User: The target is hydrogenase maturation factor HypA from a Clostridiales bacterium.

Target sequence: MHEASLANRFVQATLEEAAACGAGRVRAAGARIGELHGVIDRHLAGFYEAMTRGTIAEGARLVIERVAATSVCPECGSLVRGRPHFRRCPECGRAGLETVTGLEMELAWIEVE

Starting minibinder: RRVYFMNDLDVTRVREDGRPRWLVVIIDRRTGRRYPPVTVTASELIRHVRENGPAAVRVRPPQ

Reply: Every structure and outcome here is a computer prediction, with no binding measurements behind it.

User: The first step is Arg2Lys. Binder Arg2 lies against target Trp109 and forms a salt bridge with Glu111. Is predicted binding preserved?

Reply: Yes, essentially, and the template stays. Lys2 touches both target residues without the salt bridge, so that pairing seems dispensable.

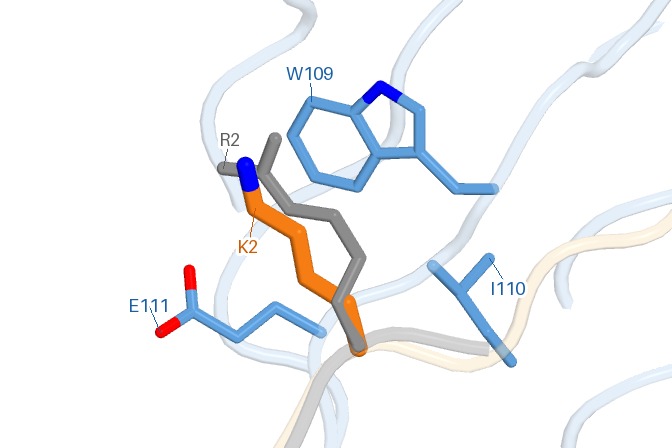
Arg2Lys beside Trp109 and Glu111, with the old side chain gray, the new one orange and target residues blue. Each close-up shows one of several predicted models, with close polar atoms joined by dashes; the text counts only contacts that most of the models share.

User: Does Met6Arg+Trp22Tyr+Ser43Arg weaken predicted binding? Met6 touches target Arg32 and Ala108, Trp22 contacts Val72, Gly77 and Leu79, and Ser43 has no steady partner.

Reply: No, it greatly strengthens it, giving a new template. Arg6 pairs with target Glu106 and hydrogen-bonds to Leu107's backbone, Tyr22 keeps a hydrogen bond to Gly77, and Arg43 reaches Pro74 and Glu75. Complementing the target's glutamates plausibly helps, though no mutation is isolated.

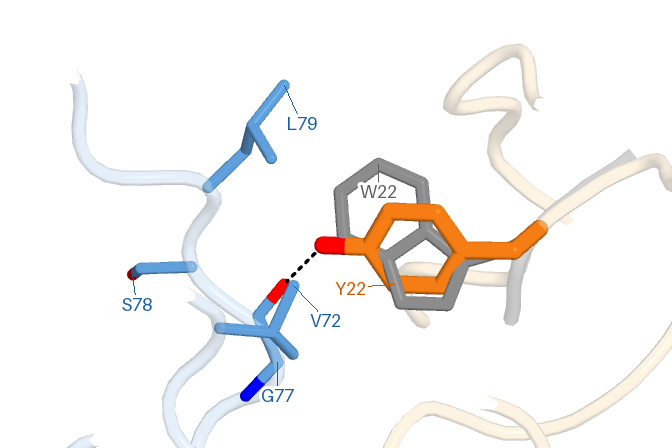
Trp22Tyr near target Val72, Gly77 and Leu79.

User: State whether Arg2Trp+Ala42Tyr+Arg50Ala is predicted to be favourable. Arg2 contacts target Trp109 and Glu111, helix residue Ala42 grazes the region around Val72 and Gly77, and Arg50 pairs with Glu98.

Reply: Strongly unfavourable. No reliable complex emerges. Crowding at binder position 42 or lost salt bridges could be responsible.

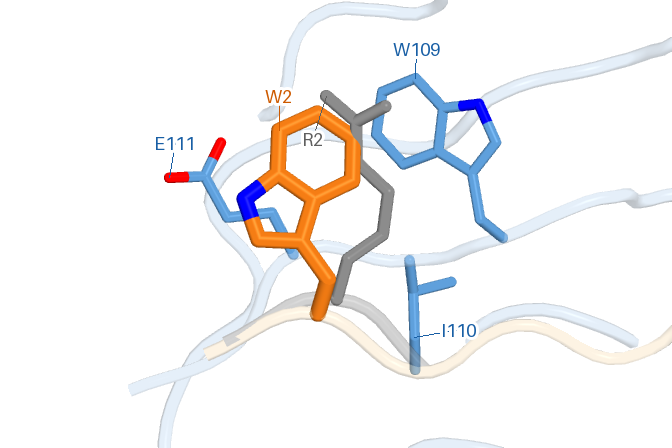
Arg2Trp beside target Trp109 and Glu111.

User: Strand residue Val59 rests on target Leu79. Is Val59Ile a poorer predicted binder than the template?

Reply: No, a better one, and it becomes the template. Ile59 touches target Thr70 and Thr101 as well as Leu79, which binder Tyr22 now also engages. The extra carbon probably fills space while keeping the branched shape that suits a strand.

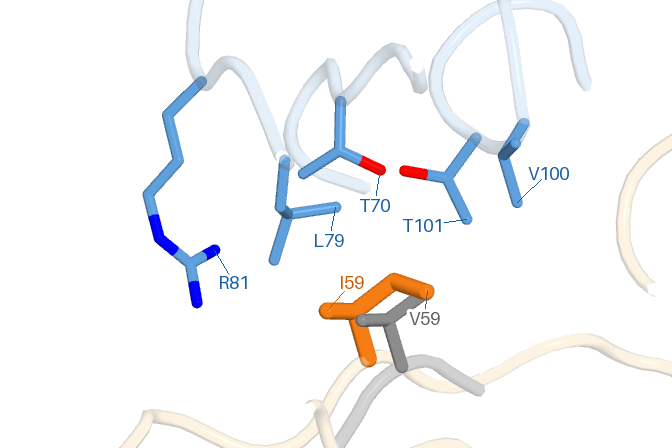
Val59Ile among target Thr70, Leu79 and Thr101.

User: Is Arg1Met+Arg43Ala neutral for modelled binding? Arg1 pairs backbones with target Val112, while Arg43 holds Pro74 and Glu75.

Reply: No, it's detrimental. Met1 keeps the Val112 contacts, but Ala43 has no steady partner, so the lost hold on that target loop is the likelier cause.

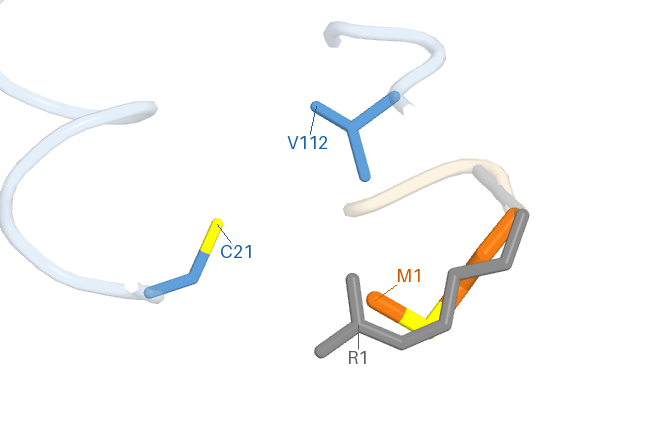
Arg1Met near target Cys21 and Val112.

User: Is predicted binding preserved with Arg2Ile+Phe5Trp+Arg50Phe? Arg2 and Arg50 pair with target Glu111 and Glu98, and Phe5 nestles against Glu17 and Leu107 through Ile110.

Reply: No, it's sharply reduced, with no convincing placement of the binder. Tryptophan may be too large for that site, but the lost charges could equally matter.

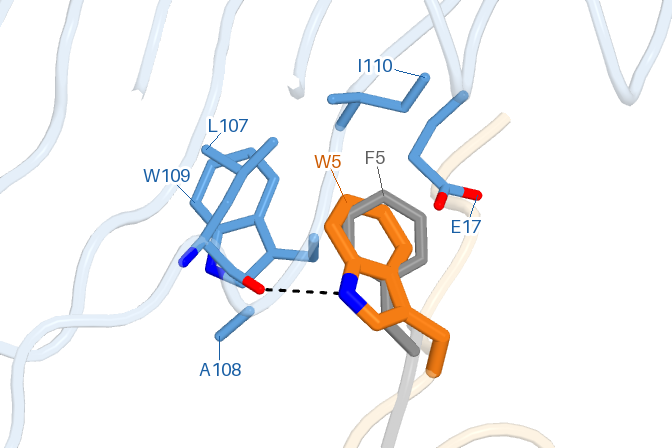
Phe5Trp beside target Glu17 and Leu107 through Ile110.

User: Does Ile46Ala+Arg50Ile weaken modelled binding? On the binder's helix, Ile46 touches target Val72, Pro74 and Glu98, and Arg50 pairs with Glu98.

Reply: Yes, severely, and the binding mode becomes uncertain. The helix presumably suffers from giving up hydrophobic bulk, a salt bridge, or both.

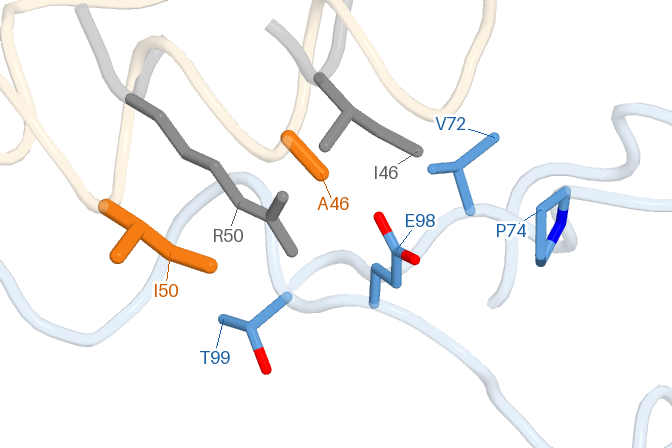
Ile46Ala+Arg50Ile near target Val72, Pro74 and Glu98.

User: State whether Tyr22Arg+Arg50Lys is favourable in the predictions. Tyr22 covers target Val72 and Leu79 and hydrogen-bonds to the Gly77 and Leu79 backbones, while Arg50 pairs with Glu98.

Reply: Very unfavourable, again without a trustworthy complex. A charge may suit that hydrophobic patch poorly. However, every variant replacing binder Arg50 has lost its pose, so even lysine may be an inadequate substitute.

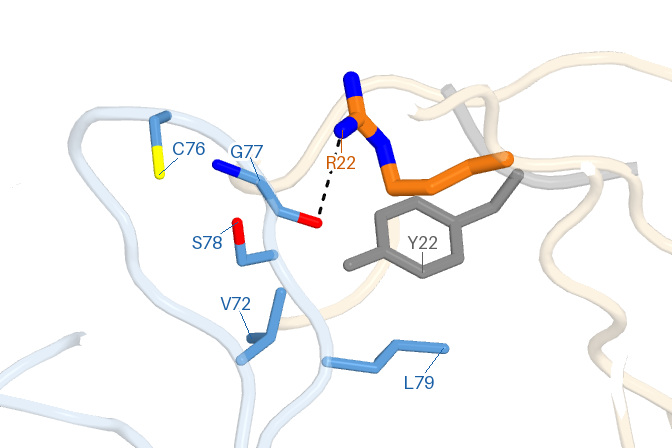
Tyr22Arg near target Val72, Gly77 and Leu79.

User: Arg43 hydrogen-bonds to target Pro74's backbone and forms a salt bridge with Glu75. Is Arg43Tyr a poorer predicted binder?

Reply: Yes, far poorer. Tyr43 finds no lasting contact. Together with the alanine variant, this suggests the target loop needs arginine's charge and flexible reach, which bulk cannot replace.

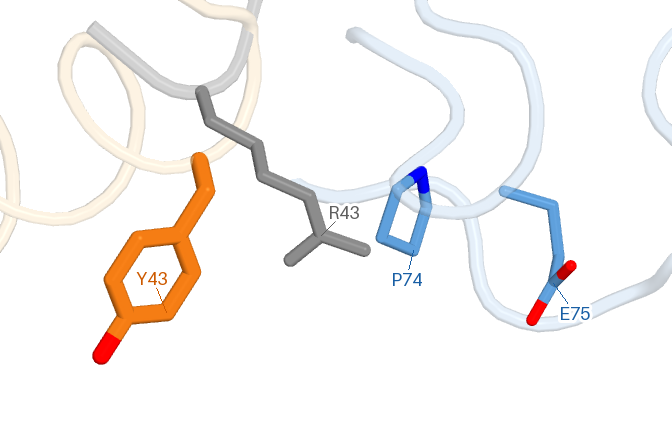
Arg43Tyr beside target Pro74 and Glu75.

User: Is Arg2Glu+Phe5Met+Arg6Lys neutral for predicted binding? Arg2 contacts target Trp109 and Glu111, Phe5 sits between Glu17 and the Leu107 to Ile110 strand, and Arg6 pairs with Glu106.

Reply: No, it's highly detrimental. Glu2 makes only glancing contact, Met5 misses target Ile110, and Lys6 keeps the salt bridge. Repulsion between binder Glu2 and target Glu111 is a plausible contributor.

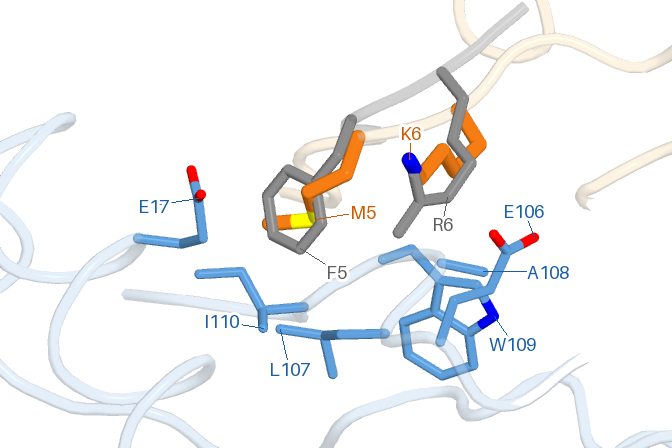
Phe5Met+Arg6Lys near target Glu17, Glu106 and Ile110.

User: Ile46 lies on target Val72, Pro74 and Glu98. Is modelled binding preserved with Ile46Arg?

Reply: No, it's greatly reduced. Arg46 gains a salt bridge to target Glu98, but binder Arg43 loses its bridge to Glu75. A long, charged side chain here seems to unsettle neighbouring contacts.

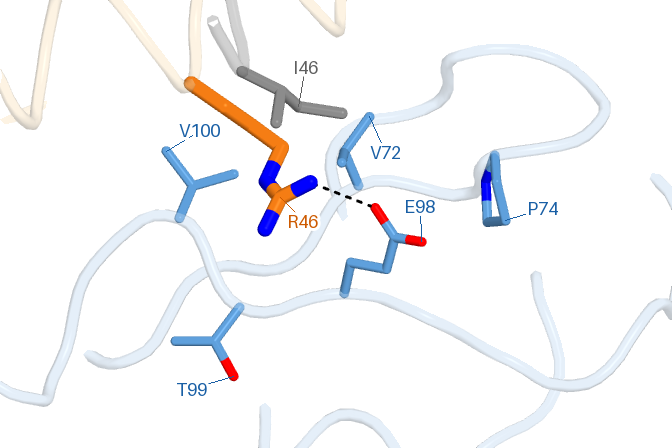
Ile46Arg among target Val72, Pro74 and Glu98.

User: Does Phe5Leu+Ala56Ser weaken predicted binding? Phe5 contacts target Glu17 and Leu107 through Ile110, and Ala56 touches Arg32.

Reply: No, it strengthens it, and both mutations enter the template. Leu5 keeps phenylalanine's partners, Ser56 adds a hydrogen bond to target Glu106, and binder Val3 and Arg30 reach target Glu17. The smaller leucine, the new hydroxyl, or both may explain the gain.

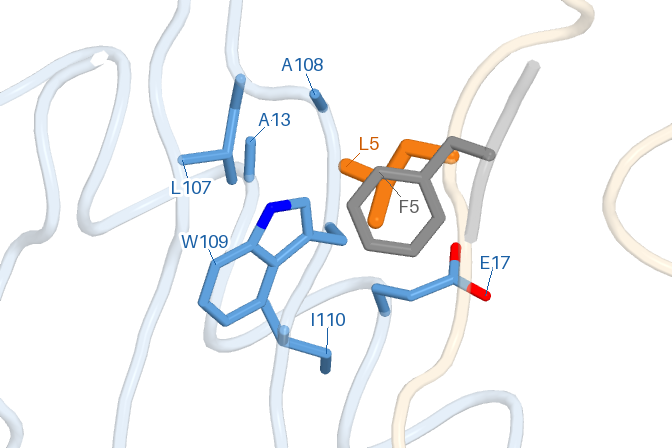
Phe5Leu beside target Glu17 and Leu107 through Ile110.

User: State whether Arg13Ile+Ser56Gln+Ile59Tyr is predicted to be favourable. Arg13 brushes target Leu79, Ser56 contacts Arg32 and Glu106, and Ile59 rests on Thr101.

Reply: Strongly unfavourable. Ile13 and Tyr59 both meet target Leu79, but Gln56 has no stable partner and Tyr59 leaves Thr101. Larger residues may fit poorly along the binder strand carrying positions 56 and 59.

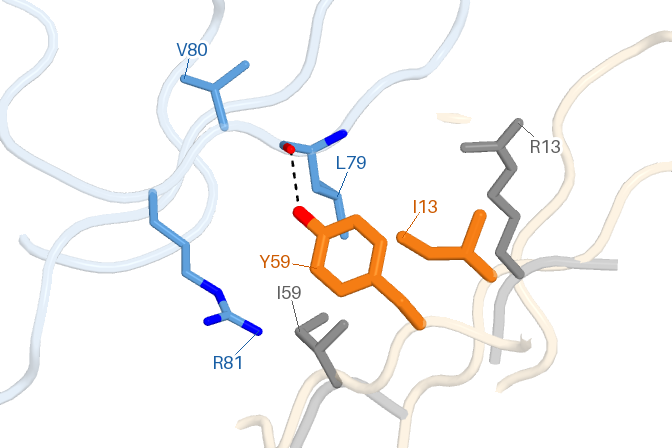
Ile59Tyr and Arg13Ile near target Leu79, with the old binder laid onto the new pose.

User: Strand residue Arg13 only skims target Leu79. Is Arg13Pro a poorer predicted binder than the template?

Reply: No, a better one, so it becomes the template. Pro13 hardly touches the target either, and its own contacts don't explain the gain. Binder Ala42 now settles against target Val72 and Gly77, hinting at an indirect effect.

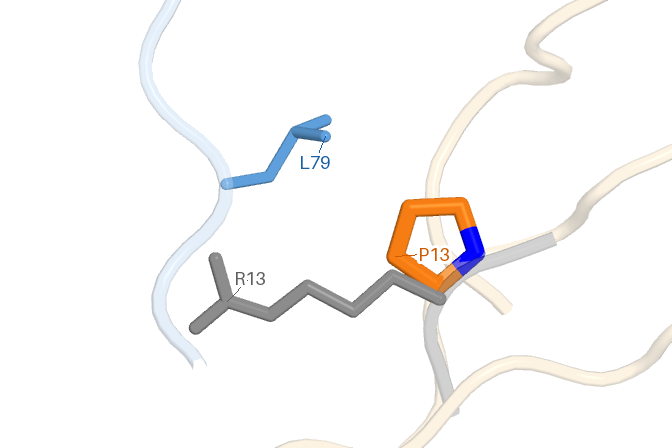
Arg13Pro near target Leu79.

User: Is Val57Asp neutral for modelled binding? Val57 lies against target Thr101, and its backbone hydrogen-bonds to Arg32.

Reply: No, it's very detrimental. The binder shifts, and Asp57 holds no steady contact. Aspartate is costly to shield from water and suits strands poorly, which may explain the displacement.

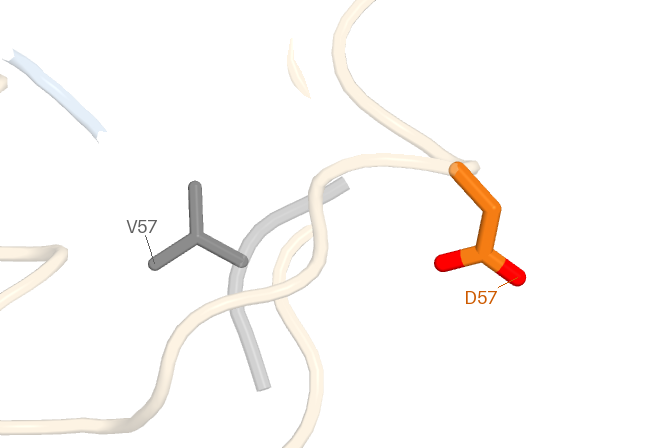
Val57Asp, with the old binder laid onto the new pose and no target residue close enough to draw.

User: Arg1 touches target Val112 and pairs with its backbone. Is predicted binding preserved with Arg1Met alone?

Reply: Yes, essentially, and the template stays. Met1 makes the same contacts, as expected if the backbone does the work. That points further to Arg43Ala as the cause of the earlier paired loss.

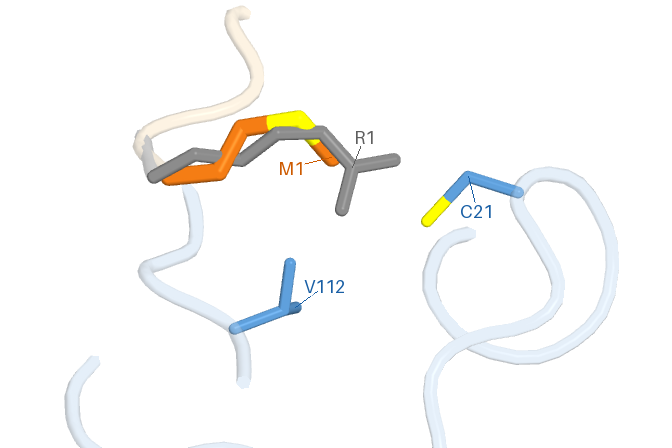
Arg1Met near target Cys21 and Val112.

User: Ile46 now touches target Val72 and Glu98. Does Ile46Val weaken predicted binding?

Reply: No, it looks unaffected, and the template keeps isoleucine. Val46 retains target Glu98 but not Val72, so a slightly smaller hydrophobic residue appears sufficient.

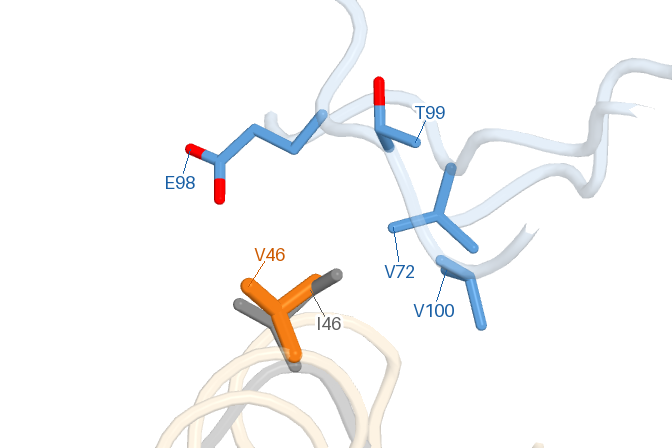
Ile46Val near target Val72 and Glu98.

User: Which design is best overall, and what does this target want?

Reply: The best carries Phe5Leu+Met6Arg+Arg13Pro+Trp22Tyr+Ser43Arg+Ala56Ser+Val59Ile. Its modelled interface is confident, and it is predicted to bind far better than the start.

Final sequence: RRVYLRNDLDVTPVREDGRPRYLVVIIDRRTGRRYPPVTVTARELIRHVRENGPASVRIRPPQ

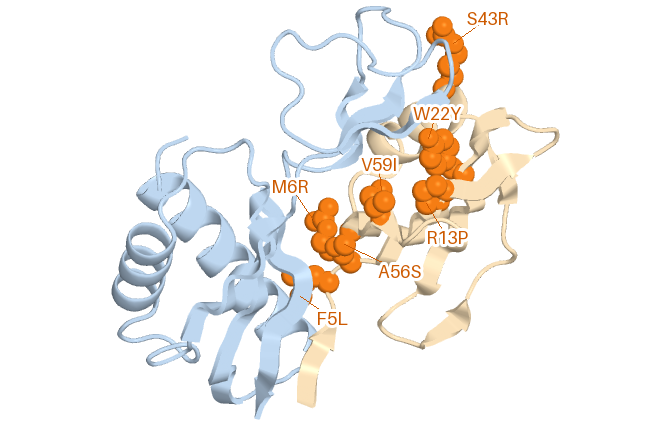
The whole final complex, with the target pale blue, the binder pale orange and side chains that differ from the start as orange spheres.

The predictions favor a binder whose first residues pair backbones with the target strand from Ala108 to Val112. Binder position 1 accepts arginine or methionine, position 2 accepts arginine or lysine, and leucine suits position 5.

They also favor positive charges facing the target's glutamates: binder Arg43 at Glu75 most clearly, and probably Arg6 at Glu106 and Arg50 at Glu98, though neither is changed alone. Compact hydrophobic residues supply the close fit, with isoleucine or valine at binder position 46, Val57 and Ile59 against target Thr101. Binder Tyr22 covers target Val72 and Leu79, Ser56 offers a hydroxyl to target Glu106, and Pro13 seems to help indirectly.

The predictions argue against arginine at binder position 46, aspartate at 57 and replacing Arg43. Less certainly, since these mutations come in groups, they discourage an acid at binder position 2, a charge at 22, losing Arg50, and bulkier side chains at 5, 42, 56 or 59.